Client: A phenylalanine sits second from the end of my target, an arthropod single-stranded DNA-binding protein, among strands that mix greasy and charged side chains. What does such a site want from a 72-residue minibinder?

The target is: MRIEKTINDVTLLGRVGADPQKRGSTEHPVVVFSLATHTNYKYETGEYMQRTDWHKICVFKPNLRDTVYDYLKKGQRVMVNGRLSYSEYKDEGGNTHPSTAIIADDVIFFQ

The starting binder is: SATKEKIARLLFKFFAQIARDEGVTLNDPGLVKKGRELAMKHASPSNVIPEKPFNKLLSEATKVIREYKRSQ

The two are predicted to dock like this:
Amino acid sequence: MRIEKTINDVTLLGRVGADPQKRGSTEHPVVVFSLATHTNYKYETGEYMQRTDWHKICVFKPNLRDTVYDYLKKGQRVMVNGRLSYSEYKDEGGNTHPSTAIIADDVIFFQ
Amino acid sequence: SATKEKIARLLFKFFAQIARDEGVTLNDPGLVKKGRELAMKHASPSNVIPEKPFNKLLSEATKVIREYKRSQ
């Protein structure tokens, strides 16, 4: 069966919340960090509100993963291009929880 | 270079977000061309973006969008 072509493309520019962490297994290593973005929102009532959204970024690509782990630090500005990924994890009680992440294809640093 | 072009494409997405924040739709080819030219002008040839060219892009893009908005 041929897979139909679709588009899943996300670009974020924001600040790193904490130093990246190594996660995953020896066979599927991943580096994870949080990225904050800000949106100014105006309600229908005329009230203004600033929203901060925290995005989970996962980096699997070997060279990119290593560069992110070694170079990227809390508070640094970074641009991420990647795709949305939806998954689940089980807690100690066996309960399933949704998990949303961006799988990074590219990470662009600022200096 | 290929990296500079990649960076420019990503910076153009920032131009588009500024337009959205100002309520400006990017359906005018002249405005789109200005945005792409600004993105290329400030794009770095590496995967590291210097803060000063980025801040200049932000300032110039905002000015272009607001001037366009006033002319409508």

Consultant: We can compare each mutant with the current lead, beginning with your starting binder. All structures and outcomes here are computed predictions, plausible but untested by experiment.

Client: Take I7T/L10Y/F54V. In the binder's first helix, I7 rests on target I108, and L10 on target M79, N81 and I108. In its third helix, F54 meets target L13, R77 and F110.

Consultant: This mutant ranks far worse. Y10 adds hydrogen bonds to target N81 and D106, but T7 only grazes I108, and V54 reaches just F110. Lost nonpolar contact may outweigh the new bonds, though no change is tested alone.

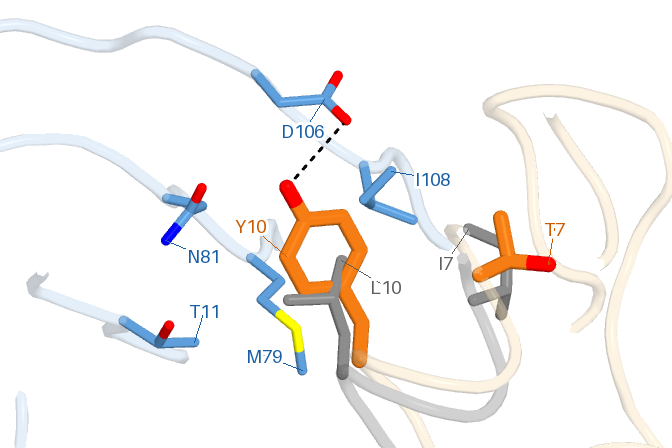
L10Y and I7T near target M79, N81, D106 and I108, with old side chains gray, new ones orange and target residues blue. Only one of the repeated predictions is pictured each time, with dashes for its possible hydrogen bonds; the description keeps to bonds found in a majority of the models.

Client: What about N47I? This binder loop residue hydrogen-bonds to target D106 and pairs its backbone with target F109.

Consultant: It is expected to hurt. Isoleucine keeps the backbone bond and leans on F109, but cannot hydrogen-bond to D106, and binder F54 loses target R77. A polar side chain probably suits this spot beside an acid better.

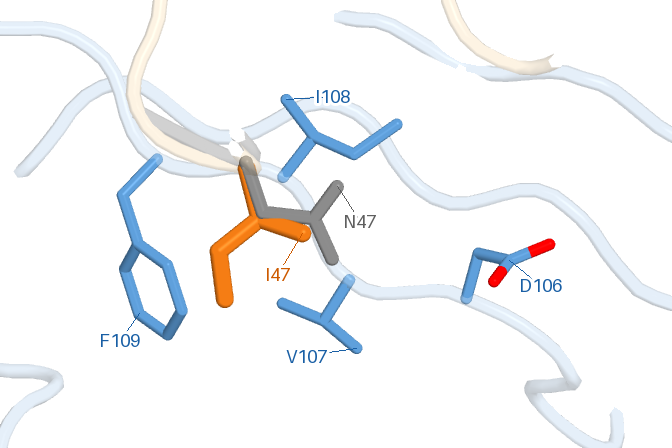
N47I beside target D106, V107, I108 and F109.

Client: And I7L/K13R/V48R? Binder I7 touches target I108, K13 makes a salt bridge to target D9 and a hydrogen bond to T11, and V48, in the binder's strand, lies against target Q111.

Consultant: It underperforms badly in silico. The new residues keep those contacts, and R48 adds target F109. However, binder N47 loses its backbone bond to F109, while binder E51 and F54 lose packing against target Q111 and R77, respectively. The new shapes may shift how the binder sits.

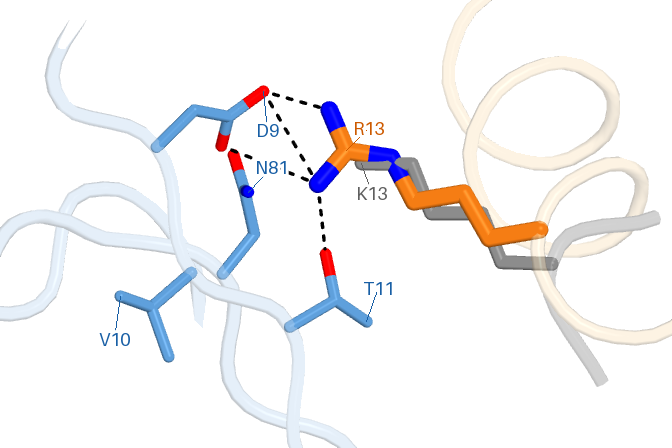
K13R with target D9, T11 and N81.

Client: How does I7T/L10E/E51Q fare? Binder I7 and L10 share target I108. E51, in the third helix, forms a salt bridge with target R77, touches F110 and Q111, and bonds to the Q111 backbone.

Consultant: It is predicted to weaken binding greatly. E10 keeps the leucine's neighbors, but T7 has no stable contact and Q51 merely brushes target Q111. Losing the salt bridge and placing an acid against greasy residues could both contribute.

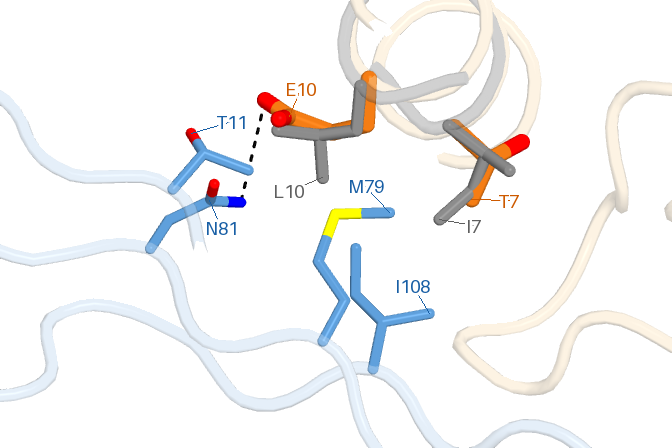
L10E and I7T near target M79, N81 and I108.

Client: What happens with F14L? This first-helix phenylalanine sits against target L13.

Consultant: It ranks better, so F14L is carried forward in the current lead. L14 hardly reaches target L13. Binder N47 trades its bond to target D106 for one to the V107 backbone, and binder L10 and E51 lose target M79 and F110, respectively. These contacts don't readily explain the gain.

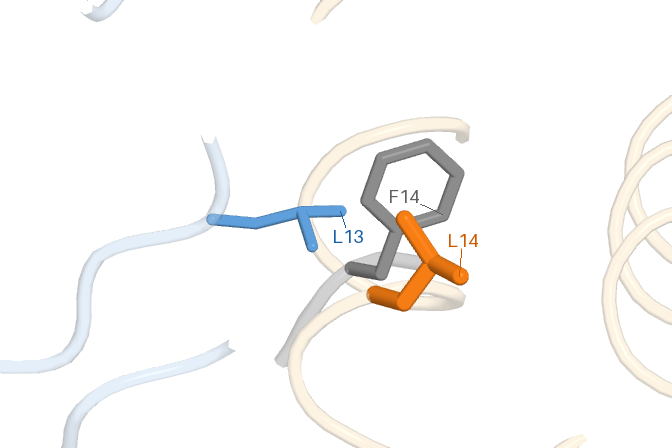
F14L beside target L13.

Client: Consider K13A. The lysine, in the first helix, pairs with target D9 and both touches and hydrogen-bonds to target T11.

Consultant: That mutant is far less likely to bind, by the model, and it cannot be placed reliably on the target. Alanine has neither the charge nor the reach of lysine, which suggests those polar contacts help position the helix.

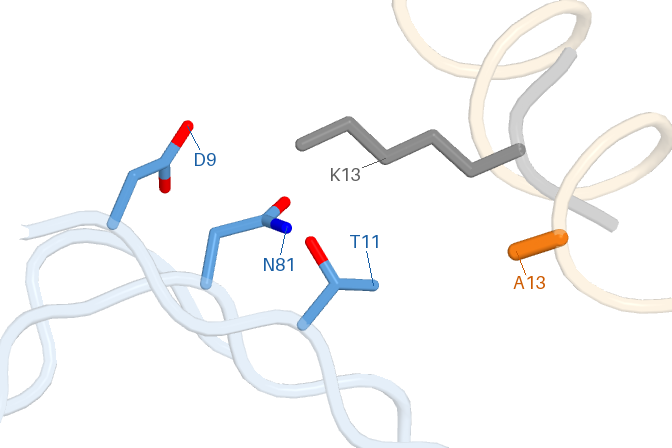
K13A with target D9, T11 and N81.

Client: And L11K? In the current lead, this first-helix leucine touches target F110.

Consultant: It ranks much worse. K11 finds no lasting partner on the target, and binder N47 loses its bond to target V107, although binder L10 and F54 gain target M79. The F110 ring seems to need a nonpolar neighbor here.

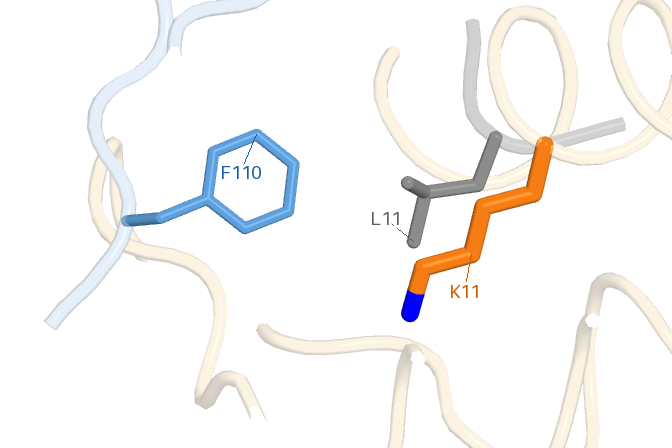
L11K beside target F110.

Client: What of K6H? Binder K6, early in the first helix, lies against target D106 and forms a salt bridge with it.

Consultant: Predicted binding is about the same, and the current lead stays. Histidine still touches D106 and hydrogen-bonds to it, while binder L10 gains target D106 and binder V48 gains target F109. These contacts may make up for the salt bridge.

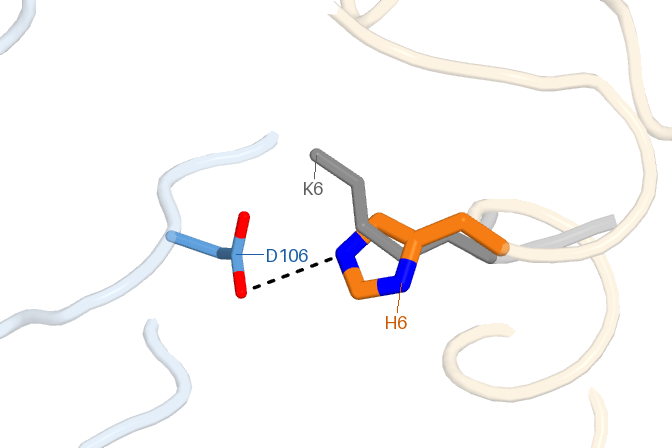
K6H beside target D106.

Client: How about I49N? This binder strand residue nestles against target I108 and F110, with backbone hydrogen bonds to F109 and Q111.

Consultant: It is expected to hurt severely. N49 only skims target F109, the strand pairing disappears, and binder N47 and V48 lose contacts too. A nonpolar side chain probably helps hold this strand against the target's.

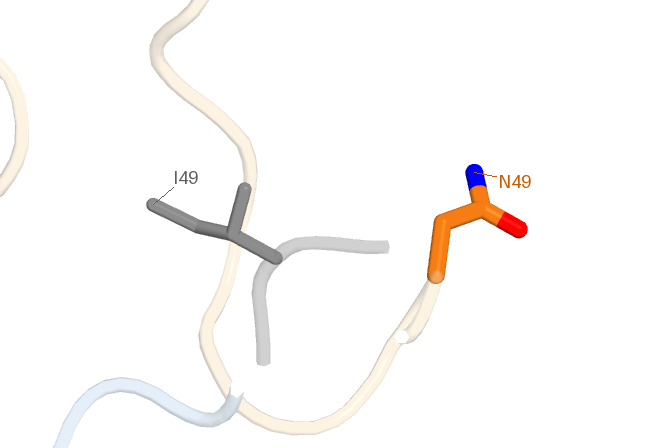
I49N, with the old binder laid onto the new pose.

Client: Suppose the change is L10K. Binder L10 now contacts target N81 and I108.

Consultant: It ranks about level and isn't carried forward. K10 gives up N81, keeps I108 and forms a salt bridge with target D106. Lysine's long carbon chain may stand in for leucine while its tip reaches the acid.

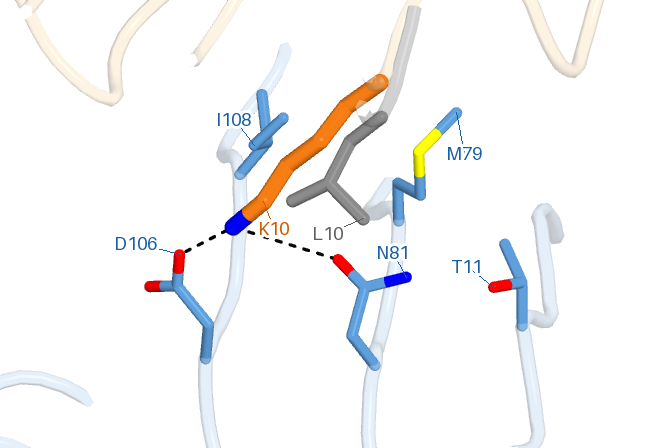
L10K among target M79, N81, D106 and I108.

Client: What does L11D/E51L/F54L do? Binder L11 touches target F110, E51 pairs with the backbone of target Q111, and F54 covers target L13, R77 and F110.

Consultant: It underperforms by a wide margin in silico. No dependable bound arrangement emerges, so there are no new contacts to read. Aspartate near F110 is a plausible cause, given L11K, but the changes can't be separated.

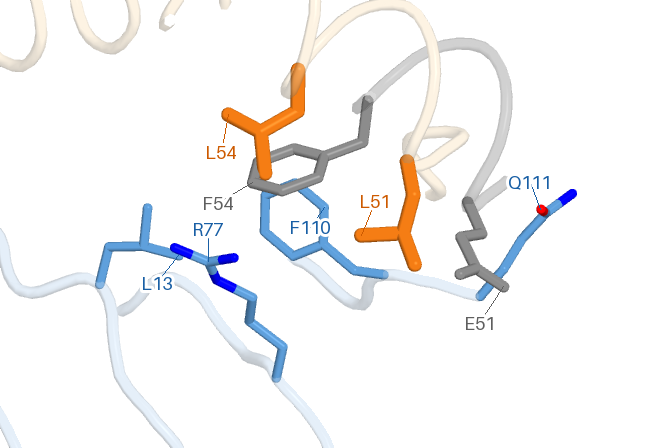
F54L and E51L with target L13, R77, F110 and Q111.

Client: And I49Y? The isoleucine, again, touches target I108 and F110 from the paired strand.

Consultant: It is predicted to weaken binding sharply. Tyrosine preserves the backbone bonds and the F110 contact but loses I108. Its long, flat ring may fit poorly where the branched isoleucine meets both residues.

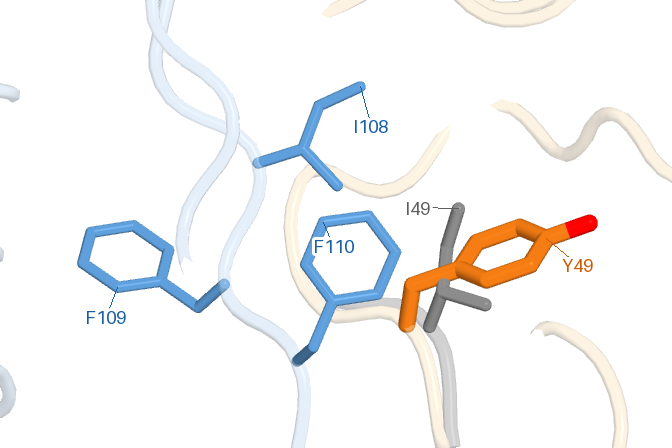
I49Y against target I108, F109 and F110.

Client: What about I49T, replacing that same contact with target I108 and F110?

Consultant: This also ranks far worse. Threonine keeps the backbone pairing and F110 but misses I108. It branches like isoleucine yet is shorter and more polar. Every replacement here loses I108, suggesting that backbone pairing needs that side-chain contact as well.

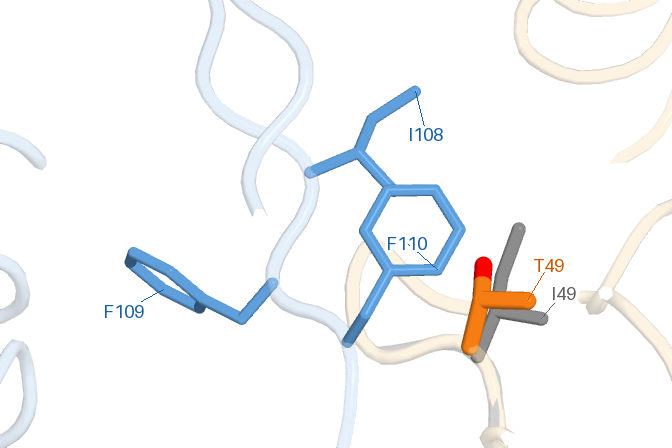
I49T against target I108, F109 and F110.

Client: Take K4R/F54L/K56E. Binder K4 and K56, in the first and third helices, have no regular target partner, while F54 meets target L13, R77 and F110.

Consultant: It performs about equally in silico, leaving the current lead in place. L54 keeps the phenylalanine's partners, and R4 and E56 stay out of the interface. Binder E51 gains a salt bridge to target R15, and binder L14 and V48 settle against target L13 and F109. Leucine appears adequate at 54.

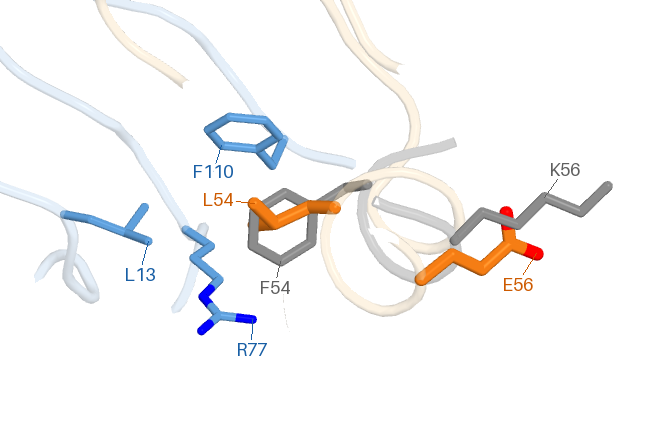
F54L and K56E, shown with target L13, R77 and F110.

Client: How does L11F/F54L/L58I compare? Binder L11 touches target F110, F54 has the partners just named, and L58, in the third helix, makes no consistent contact.

Consultant: It is predicted to strengthen binding and becomes the current lead. F11 spans target M79 and F110, L54 retains target L13, R77 and F110, and I58 just grazes R77. Binder L10, L14 and N47 regain target M79, L13 and D106, respectively. The ring at 11 may fill the nonpolar patch more fully, but the credit belongs to the set.

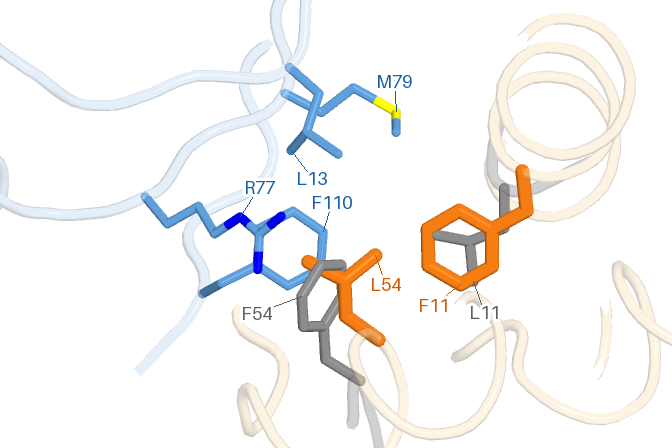
F54L and L11F with target L13, R77, M79 and F110.

Client: And L14F/V48I/L54V? Binder L14 touches target L13, V48 touches target F109 and Q111, and L54 touches target L13, R77 and F110.

Consultant: By the model, it is much less likely to bind. F14 still meets L13, but I48 keeps only Q111 and V54 only F110, and binder F11 loses target M79. Valine at 54 again looks too short, though the other changes may share the blame.

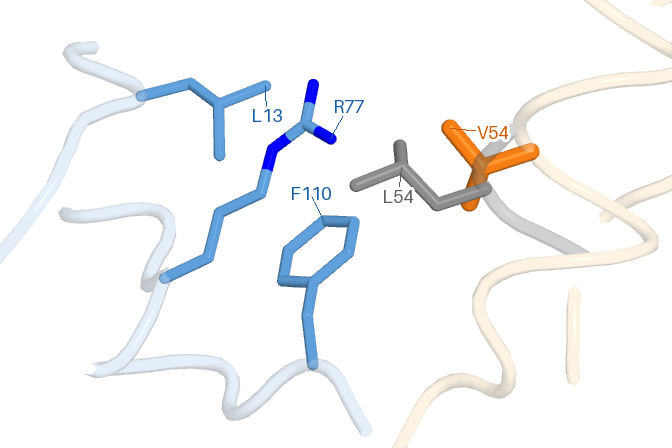
L54V with target L13, R77 and F110.

Client: What about K6W/F11L/L54Y? Binder K6 pairs with target D106, F11 lies across target M79 and F110, and L54 meets target L13, R77 and F110.

Consultant: It ranks far worse. W6 hydrogen-bonds to D106 and Y54 keeps the leucine's partners, but L11 has no steady hold on the target. Binder L10, N47 and E51 lose target M79, D106 and R15, respectively. Removing the ring at 11 while adding bulk elsewhere may unsettle the fit.

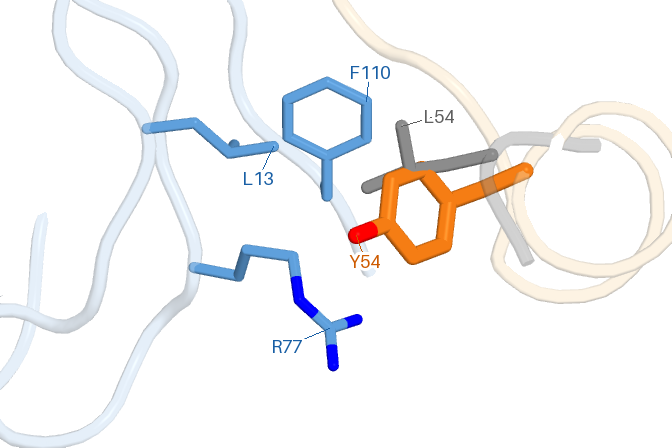
L54Y with target L13, R77 and F110.

Client: Which design comes out best overall?

Consultant: The one carrying L11F/F14L/F54L/L58I, which far outperforms the start in silico and has a confidently predicted interface.

Its sequence is: SATKEKIARLFFKLFAQIARDEGVTLNDPGLVKKGRELAMKHASPSNVIPEKPLNKLISEATKVIREYKRSQ

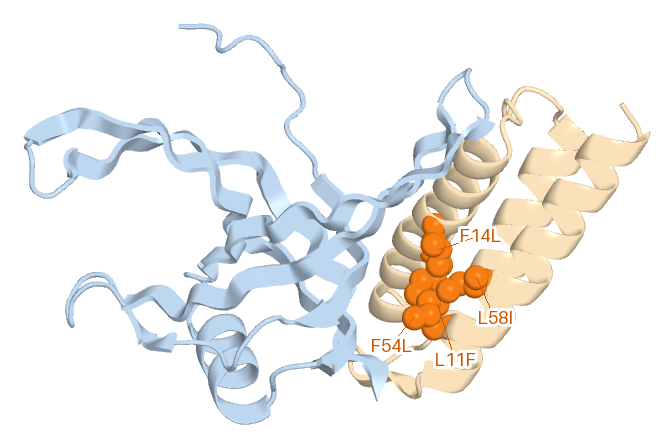
The whole final complex, with the target pale blue, the binder pale orange and side chains that differ from the start as orange spheres.

Client: So what does this target want from a binder?

Consultant: The predictions favor a short strand whose backbone, with its flanking residues, pairs with target F109 and Q111, and isoleucine at binder position 49 to reach both target I108 and F110. Beside it, they favor nonpolar cover for target L13, M79, I108 and F110, supplied by binder I7, L10, F11, L14 and L54. Larger is not always better, since leucine outranks phenylalanine at 14.

Around that patch, they favor matched polar partners: binder K13 for target D9 and T11, and binder N47 for target D106 and the V107 backbone. In the best design, binder E51 also pairs with target R15 and R77, and binder N55 hydrogen-bonds to R77, though neither is tested alone. There is some freedom near target D106, where histidine at binder position 6 or lysine at 10 is tolerated.

They argue against alanine at binder position 13, lysine at 11, isoleucine at 47, and asparagine, threonine or tyrosine at 49. Threonine at 7 and valine at 54 also look worth avoiding because they shed nonpolar contact, although that evidence comes only from combined changes.